# Substitutions in an antibody Fv modelled against a Hyphomonas excisionase

Target, excisionase from Hyphomonas sp.: MDDVIERLERIERLLAEQAAQPRYLDTRQASELTGIATVTLERWRVDGEGPPYVKLGRLVKYRTTDLHEFMGARLFGST

Starting Fv, numbered sequentially along each chain: VH: QVQLVQSGAEVKKPGASVKVSCKASGYTFTKNNIHWVRQAPGQRLEWMGWINPNFGNTRYSQKFQDRVTITRDTSTTTAYMELSSLRSEDTAVYYCALKPFALGGNVLAIWGQGTMVTVSS VL: DIVMTQSPDSLAVSLGERATINCKSSQSLHDPDLDFDSLAWYQQKPGQPPNLLIYWASTRASGVPDRFSGSGSGTDFTLTISSLQAEDVAVYYCHQGLGGTSTFGGGTKVEIK

Structure prediction before any mutation:
Amino acid sequence: MDDVIERLERIERLLAEQAAQPRYLDTRQASELTGIATVTLERWRVDGEGPPYVKLGRLVKYRTTDLHEFMGARLFGST
Amino acid sequence: QVQLVQSGAEVKKPGASVKVSCKASGYTFTKNNIHWVRQAPGQRLEWMGWINPNFGNTRYSQKFQDRVTITRDTSTTTAYMELSSLRSEDTAVYYCALKPFALGGNVLAIWGQGTMVTVSS
Amino acid sequence: DIVMTQSPDSLAVSLGERATINCKSSQSLHDPDLDFDSLAWYQQKPGQPPNLLIYWASTRASGVPDRFSGSGSGTDFTLTISSLQAEDVAVYYCHQGLGGTSTFGGGTKVEIK
């Protein structure tokens, strides 16, 4: 019971953060949103892992909704 | 429906090249890597490499890196695997497979039907 | 290169009995950044492509019957079929996906005794 409530509160917090966040985030901002180290996000791009990323001009960006989907899969073990 | 549909069987001579296609549908092509895996008759599965379809960057197995080229065409949502300098031991079924971005560890959730490539003199 | 070793090479099991397949890796498959083991199990029936059964060592893929279970950690992993059915006749492969590369085990052929 308490574990389910904690998970629901975390999901609600993530959804509220998504509504307030820019649509696209750089690697540092993605790190802050997800709690994943920037070096890990960068290594995952080389390893073919982690959240999808896009190119906007010369910059690598993460779509906020993709970050939330990635984090949701980790929270519940599968999607 | 998420689906990977591969090109048909090929017969090649030693020294030639083969290019196998993998048409993806039912998901966002650019968000999920495509892997290539082959299987010679009676042998184990053998990973060849992957492509990130958004940027076209690749990672290859050390065994194949000198002979394999993986590409894609985002407008047709199709990935390609080209293997050059074919030898008889390259006779195998070649599979493409979808790695969902949320499933870390190169988890290959959906597989194409396979393409038989026969290399004979 | 991470070597994946499966045992046994083949296994004959009576209908309704337990089948157990082992897989060992030459290095730990634990991913410290994701806190899971990068090990998956695939089933391949004759004339078909492989089919995902288990990922992250113990997570059952969607649509996979609950008679299939995965266990183990680090370097030692097990696939268990608790009550073998006729449709489970196949070759089973373990797979590691650590560090951006992949390696499959040699396969285990499961047959009806």
């Amino acid at each position: 019971m308490d574990d389910v409530i904690e998970r629901l509160e975390r999901i609600e917090r993530l959804l509220a953060e998504q509504a307030a966040q820019p649509r696209y985030l750089d690697t540092r901002q993605a790190s802050e949103l997800t709690g994943i180290a920037t070096v890990t996000l960068e290594r995952w791009r080389v390893d073919g892992e982690g959240p999808p990323y896009v190119k906007l001009g010369r910059l690598v960006k993460y779509r906020t909704t993709d970050l939330h989907e990635f984090m949701g899969a980790r929270l519940f073990g599968s999607t | 429906q998420v689906q990977l549909v591969q090109s048909g069987a090929e017969v090649k001579k030693p020294g030639a090249s083969v290019k196998v296609s993998c048409k993806a549908s039912g998901y966002t092509f650019t968000k999920n890597n495509i892997h290539w895996v082959r299987q010679a008759p009676g042998q184990r599965l053998e990973w060849m490499g992957w492509i990130n379809p958004n940027f076209g960057n690749t990672r290859y197995s050390q065994k194949f890196q000198d002979r394999v080229t993986i590409t894609r065409d985002t407008s047709t949502t199709t990935a390609y695997m080209e293997l050059s300098s074919l030898r008889s031991e390259d006779t195998a079924v070649y599979y493409c497979a979808l790695k969902p971005f949320a499933l870390g560890g190169n988890v290959l959730a959906i597989w194409g039907q396979g393409t038989m490539v026969t290399v004979s003199s | 290169d991470i070597v994946m070793t499966q045992s046994p090479d083949s296994l004959a099991v009576s209908l309704g009995e337990r089948a157990t397949i082992n897989c060992k890796s030459s290095q730990s498959l634990h991913d410290p950044d994701l806190d899971f083991d990068s090990l998956a199990w695939y089933q391949q029936k004759p004339g078909q492509p492989p089919n995902l059964l288990i990922y992250w060592a113990s997570t059952r893929a969607s649509g996979v019957p609950d008679r299939f279970s995965g266990s183990g950690s680090g370097t030692d992993f097990t696939l268990t079929i608790s009550s073998l059915q006729a449709e489970d006749v196949a070759v089973y492969y373990c797979h590691q996906g650590l560090g951006g590369t992949s390696t499959f085990g040699g396969g285990t052929k499961v047959e009806i005794k």

All structures and effects on binding described here were inferred by computation, and none was observed experimentally.

## 1. Heavy K31F

Heavy K31F, in CDR-H1, gave a predicted loss against the starting design, which was the initial baseline. The lysine had rested against target P52 and D66 and formed a salt bridge with D66, although it also lay near the like charge of R63. The mutant could not be placed reliably on the target. Phenylalanine offers an aspartate neither a charge nor a hydrogen bond donor, which probably outweighed any relief from repulsion. The change was dropped.

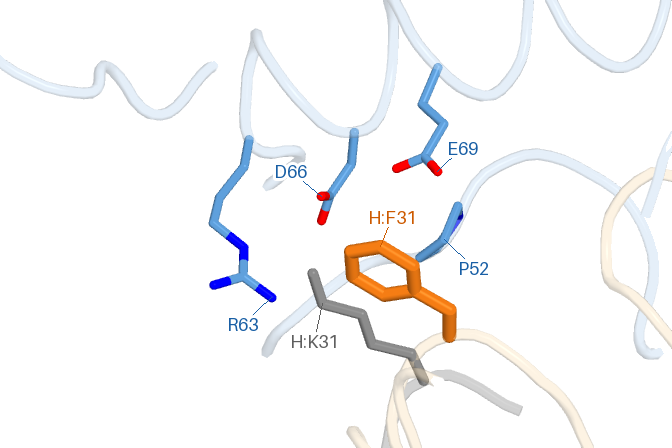
Heavy K31F with target P52, R63, D66 and E69, showing the old side chain in gray, the new one in orange and the target residues in blue. In every panel, a dashed line is a polar contact in that particular model; the description keeps to bonds found in a majority of the models.

## 2. Light T59I

With light T59I, in CDR-L2, predicted affinity was essentially unchanged. Threonine had only grazed target G77, and isoleucine made no persistent contact. A more hydrophobic side chain apparently had little to bury at this edge of the interface, and the baseline was kept.

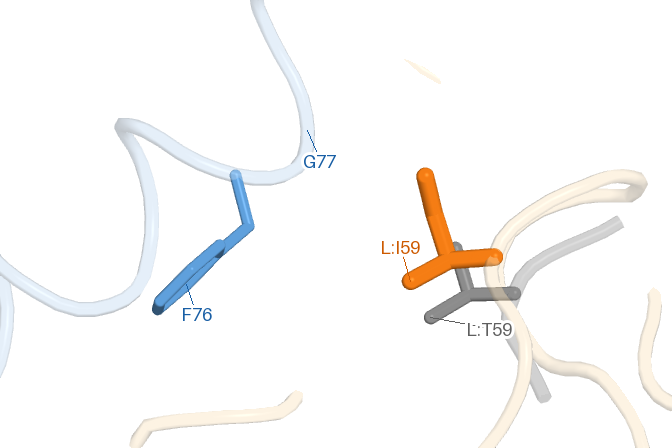
Light T59I with target F76 and G77.

## 3. Light L34I/G100Y

The light L34I/G100Y mutant was a poorer predicted binder than the baseline. Light L34, in CDR-L1, had lain against target W44 and R74, while light G100, in CDR-L3, had only brushed D47. No dependable binding geometry emerged for the mutant. Isoleucine branches closer to the backbone than leucine and may have fitted W44 less well, or the tyrosine may have needed more room than glycine left. The effects could not be separated, and neither change was kept.

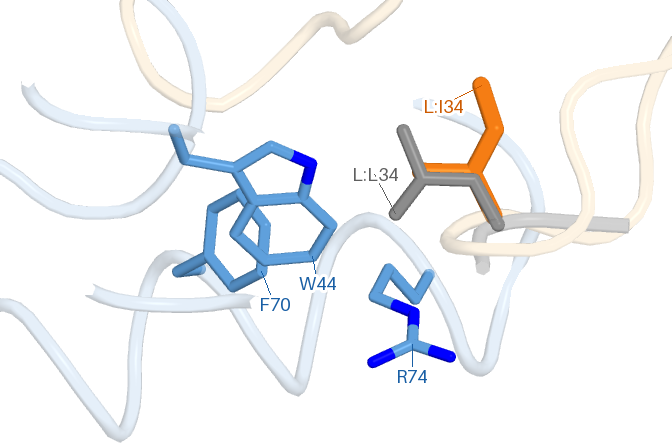
Light L34I with target W44, F70 and R74, the mutant being overlaid on the earlier design's pose.

## 4. Heavy N54S

The modelled interface improved with heavy N54S, in CDR-H2. Asparagine had hydrogen bonded to the backbone of target Y53, whereas serine settled against V54, in the adjoining strand. Nearby, heavy N52 came into contact with target Y53, heavy F55 reached V60, and heavy K31 added a salt bridge to E69.

In exchange, hydrogen bonds were lost from heavy N33 to the target G48 backbone and from light D33 to target T40, and light L34 parted from target R74. The smaller side chain may have let CDR-H2 sit closer to the strand, at some cost elsewhere. This mutant became the baseline.

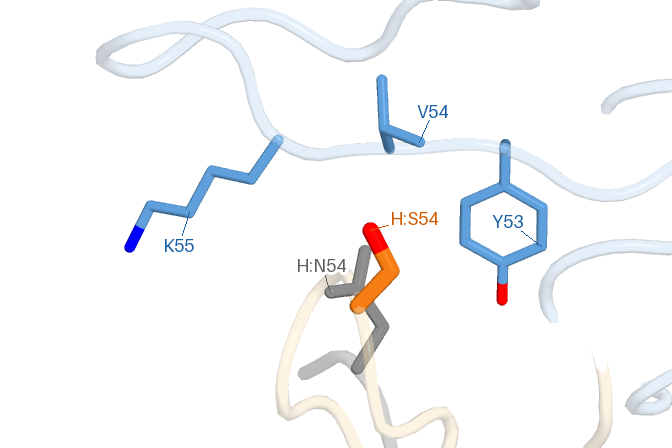
Heavy N54S with target Y53, V54 and K55.

## 5. Heavy F101W

Heavy F101W, in CDR-H3, produced no clear predicted gain or loss. Tryptophan occupied the same patch as phenylalanine, formed by target P52, E69 and F70. Light D33 gained packing against target R43, while heavy K31 lost its packing against D66. The patch seemed to accept either aromatic side chain without rewarding the larger one, so phenylalanine was retained.

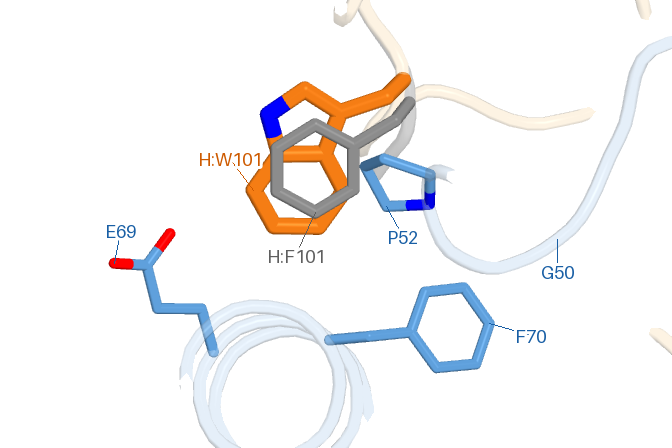
Heavy F101W with target G50, P52, E69 and F70.

## 6. Heavy W50N

The modelled interaction became weaker with heavy W50N, in CDR-H2. The tryptophan had covered target V46, D47 and G48, where a helix gives way to a loop, and with asparagine the position of the Fv became uncertain. Glycine leaves the backbone exposed, which suits a broad, flat ring. A short polar amide probably could not replace that surface, and the change was discarded.

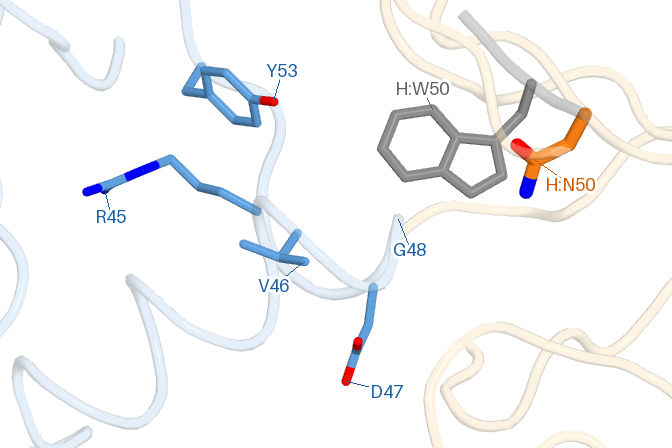
Heavy W50N with target R45, V46, D47, G48 and Y53.

## 7. Light G99S

Light G99S, in CDR-L3, left the modelled interaction at about the same strength. Both glycine and serine made only glancing contact with target D47. A hydroxyl can donate a hydrogen bond to a carboxylate, but none appeared here. The baseline kept its glycine.

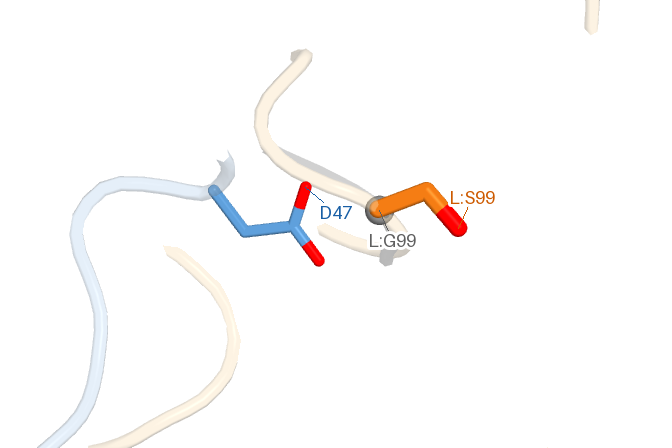
Light G99S with target D47.

## 8. Heavy G105Y

A large predicted loss followed heavy G105Y, in CDR-H3. The glycine had hydrogen bonded through its backbone to target E49, and the mutant had no well-defined placement on the target. Glycine permits close approach and backbone angles that other residues adopt with difficulty. Tyrosine may therefore have crowded the interface or distorted the loop presented to E49. It was not carried forward.

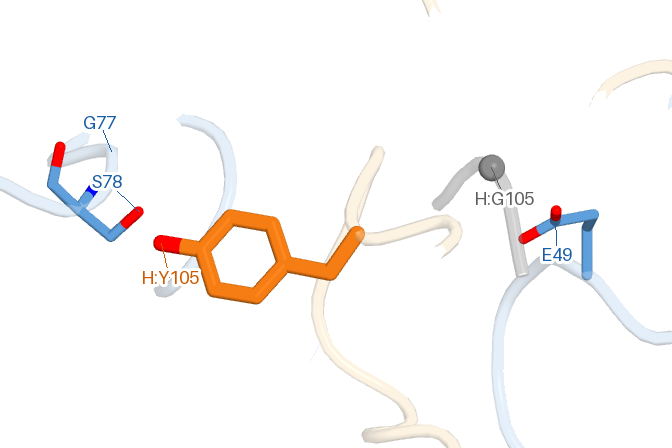
Heavy G105Y with target E49, G77 and S78, the mutant being overlaid on the earlier design's pose.

## 9. Heavy S54D

Predicted affinity was lower with heavy S54D. The baseline serine had sat against target V54, but the aspartate mutant gave no trustworthy model of the complex. Neutral asparagine, of similar size, had supported a defined interface, so charge was a likelier cause than bulk alone. A carboxylate is costly to bury beside valine and cannot donate a hydrogen bond to a backbone carbonyl. Serine stayed.

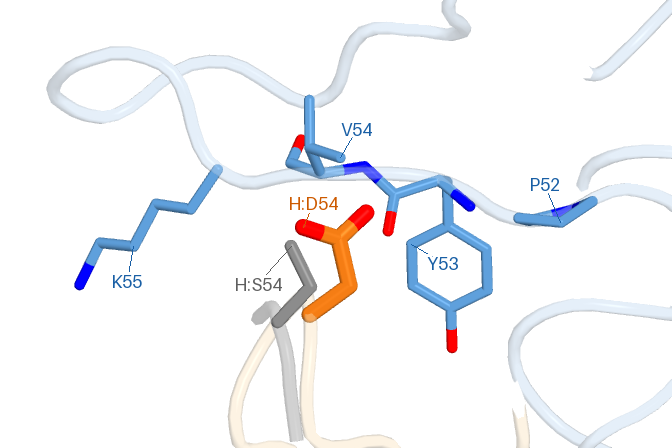
Heavy S54D with target P52, Y53, V54 and K55, the mutant being overlaid on the earlier design's pose.

## 10. Heavy A102T

Heavy A102T, in CDR-H3, made the Fv a better predicted binder. Alanine had scarcely reached target A73, whereas threonine made firm contact with this helical residue. Light D33 also gained a backbone hydrogen bond with target R74, the next residue along. The branched side chain plausibly filled a small gap beside the methyl group of A73 and steadied the Fv against the helix. The mutant replaced the baseline.

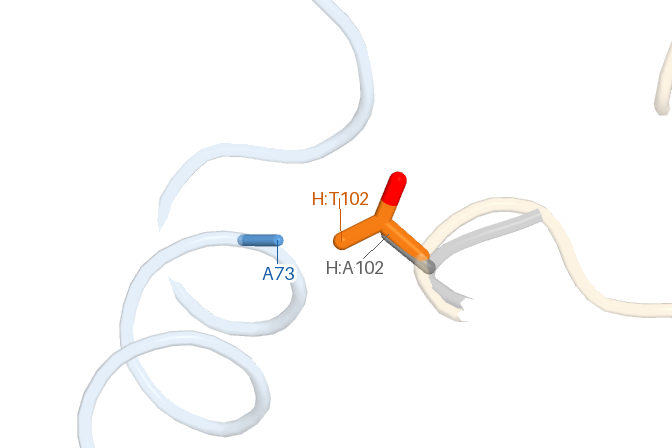
Heavy A102T with target A73.

## 11. Heavy T102L

The heavy T102L mutant was about level with the baseline in predicted affinity. Leucine preserved the contact with target A73 and extended to F70, but light W56, in CDR-L2, lost its contact with target G77. These differences may have cancelled. Because leucine has no hydroxyl, the result suggested that nonpolar packing was sufficient at this position. Threonine was retained.

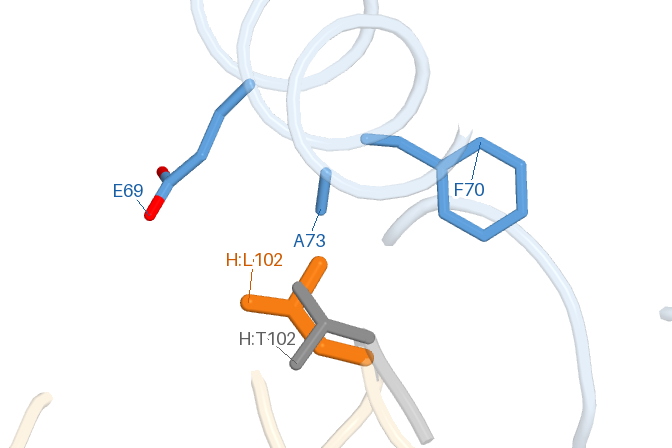
Heavy T102L with target E69, F70 and A73.

## 12. Heavy K31N

Heavy K31N had little effect on the strength of the modelled interaction. Lysine had contacted target P52 and D66 and formed salt bridges with D66 and E69. Asparagine remained against P52 and hydrogen bonded to D66, without any ionic pairing. Together with the earlier predicted loss for phenylalanine, this suggested that a polar partner for D66 mattered more than a positive charge. The baseline was left as it was.

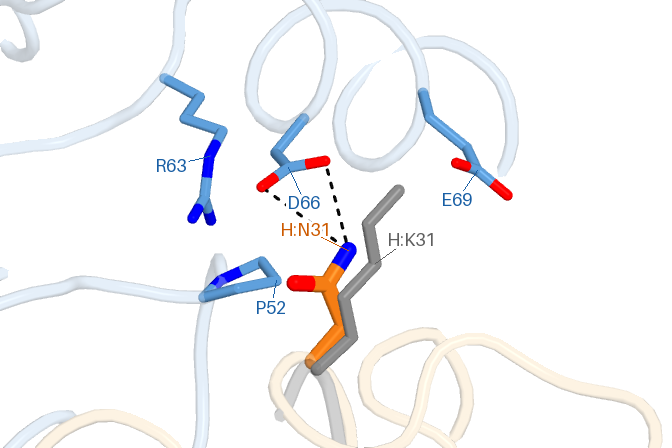
Heavy K31N with target P52, R63, D66 and E69.

## 13. Heavy W50N/F101Y

The modelled interface deteriorated sharply with heavy W50N/F101Y. In the baseline, heavy W50 had covered target V46, D47 and G48, and heavy F101 had sat against P52, E69 and F70. The double mutant could not be positioned with any certainty.

W50N alone had already given a predicted loss, although a smaller one and on an earlier baseline. The tyrosine hydroxyl may have added a penalty by entering a partly nonpolar patch near a glutamate without suitable bonding geometry, but F101Y was not tested alone. Both changes were dropped.

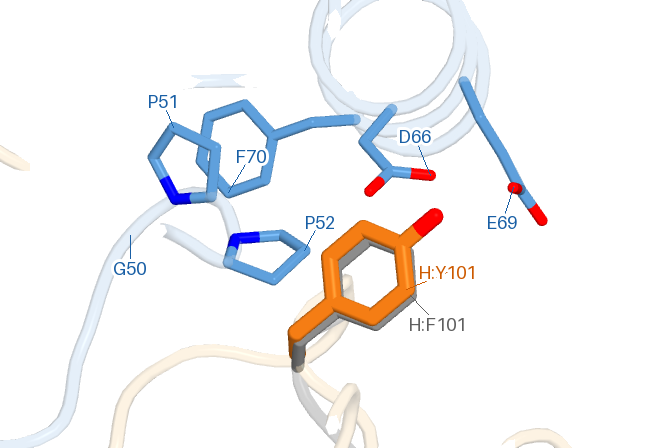
Heavy F101Y with target G50, P51, P52, D66, E69 and F70.

## 14. Heavy T102N

For heavy T102N, the result was a predicted loss. Asparagine still touched target A73, as threonine had, but the light chain lost contacts. Light D33 gave up its packing against target W44 and its backbone hydrogen bond with R74, and light W56 parted from target G77.

The G77 contact had also disappeared with leucine, without a predicted penalty, so it was unlikely to be the whole explanation. More plausibly, the polar amide suited the surface around A73 less well than the methyl groups of threonine or leucine and unsettled the neighbouring contacts. Threonine remained in the baseline.

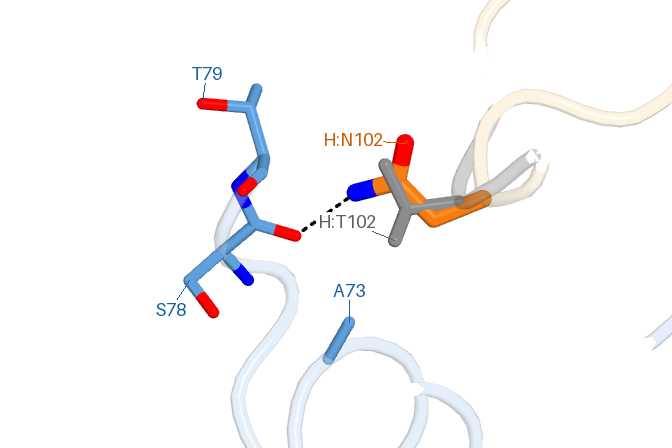
Heavy T102N with target A73, S78 and T79.

## 15. Heavy W50L

Heavy W50L yielded a poorer predicted binder. Of the target V46, D47 and G48 surface that tryptophan had covered, leucine reached only G48, and the salt bridge from heavy K31 to target E69 was also lost. Unlike asparagine, leucine supported a defined complex, but hydrophobicity alone seemed insufficient. Both substitutions pointed to a need for the breadth of the indole ring, and tryptophan was kept.

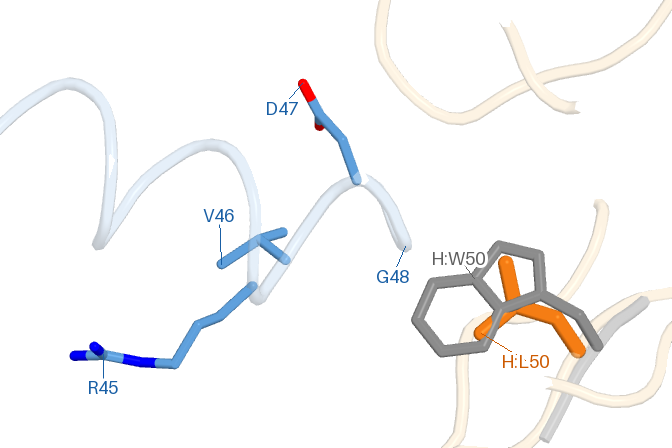
Heavy W50L with target R45, V46, D47 and G48.

## 16. Heavy F55V

With heavy F55V, in CDR-H2, predicted affinity was higher. Phenylalanine had contacted target Y53, V54, K55 and V60, of which valine retained Y53 and K55. Heavy N52 also lost its hydrogen bond and packing with target Y53, and heavy K31 lost its salt bridge to E69.

These contact losses did not explain the outcome. A compact side chain may have fitted the strand with less strain, but that remained conjecture. The mutant was adopted as the baseline.

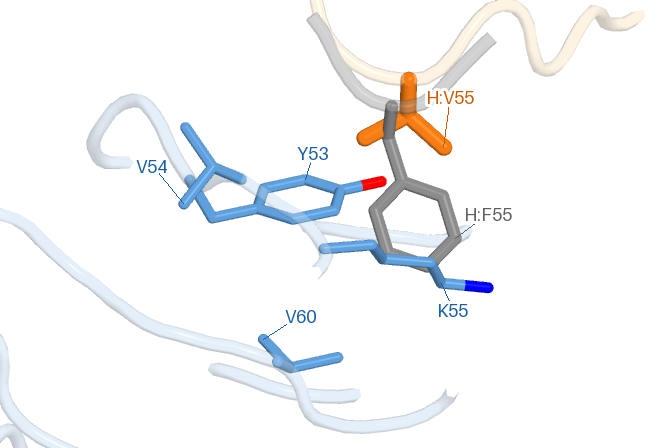
Heavy F55V with target Y53, V54, K55 and V60.

## 17. Heavy N106G/light F36I

The modelled interaction became stronger with heavy N106G/light F36I. At heavy position 106, in CDR-H3, glycine preserved the backbone hydrogen bond that asparagine had made with target E49. At light position 36, in CDR-L1, neither phenylalanine nor isoleucine made lasting contact with the target.

The contacts thus offered no explanation. Glycine may have eased the turn presented to E49, or isoleucine may have altered packing within the Fv, but neither could be credited separately. Both changes were carried forward.

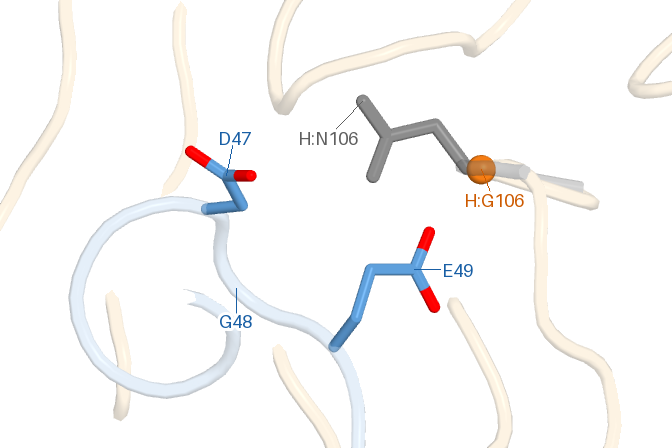
Heavy N106G with target D47, G48 and E49.

## Final design and target preferences

The best design combined heavy N54S/F55V/A102T/N106G with light F36I. It was a far better predicted binder than the starting Fv, and its interface was modelled with confidence.

Final Fv: VH: QVQLVQSGAEVKKPGASVKVSCKASGYTFTKNNIHWVRQAPGQRLEWMGWINPSVGNTRYSQKFQDRVTITRDTSTTTAYMELSSLRSEDTAVYYCALKPFTLGGGVLAIWGQGTMVTVSS VL: DIVMTQSPDSLAVSLGERATINCKSSQSLHDPDLDIDSLAWYQQKPGQPPNLLIYWASTRASGVPDRFSGSGSGTDFTLTISSLQAEDVAVYYCHQGLGGTSTFGGGTKVEIK

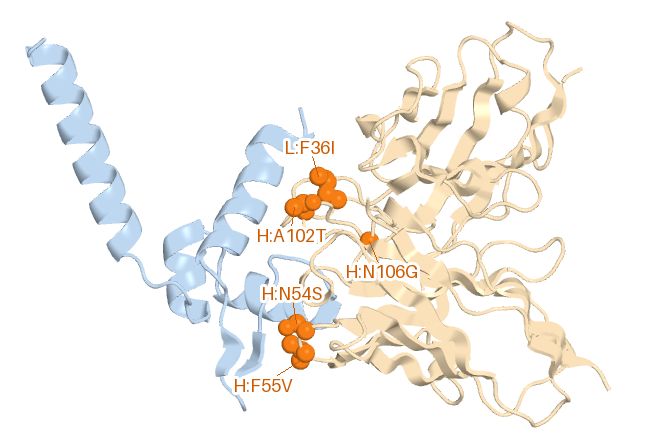
The whole final complex, with the target in pale blue, the Fv in pale orange and the side chains that differ from the start as orange spheres.

The final model centred on target residues V46 to E49. Heavy W50 covered V46, D47 and G48, heavy N33 hydrogen bonded to the G48 backbone, and heavy R59 and K99 formed salt bridges with D47 and E49, respectively. The backbones of heavy G105 and G106 also bonded to E49. At the light chain end, D33 paired with target R43, lay against T40 and W44 and made a backbone hydrogen bond with R74, while L34 rested on W44. Heavy N33, R59 and K99 and light D33 were never varied, so their importance was inferred from contacts alone.

Around this core, the predictions favored tryptophan at heavy 50 and glycine at heavy 105. Along target Y53 to K55, they favored a small neutral residue at heavy 54, where serine hydrogen bonded to the Y53 backbone in the final model, and compact valine at heavy 55. Target P52, E69 and F70 accepted phenylalanine or tryptophan at heavy 101, A73 suited threonine or leucine at heavy 102, and D66 suited a hydrogen bond donor, lysine or asparagine, at heavy 31.

The predictions argued against shrinking heavy W50 and against placing a bulky ring at heavy 105, a negative charge at heavy 54, a polar amide at heavy 102 or a nonpolar ring at heavy 31. The changes tried at the peripheral positions light 59 and 99 brought no predicted benefit. Overall, the models favored side chains matched in size and polarity to the local target surface, and additional contacts did not by themselves mean higher predicted affinity.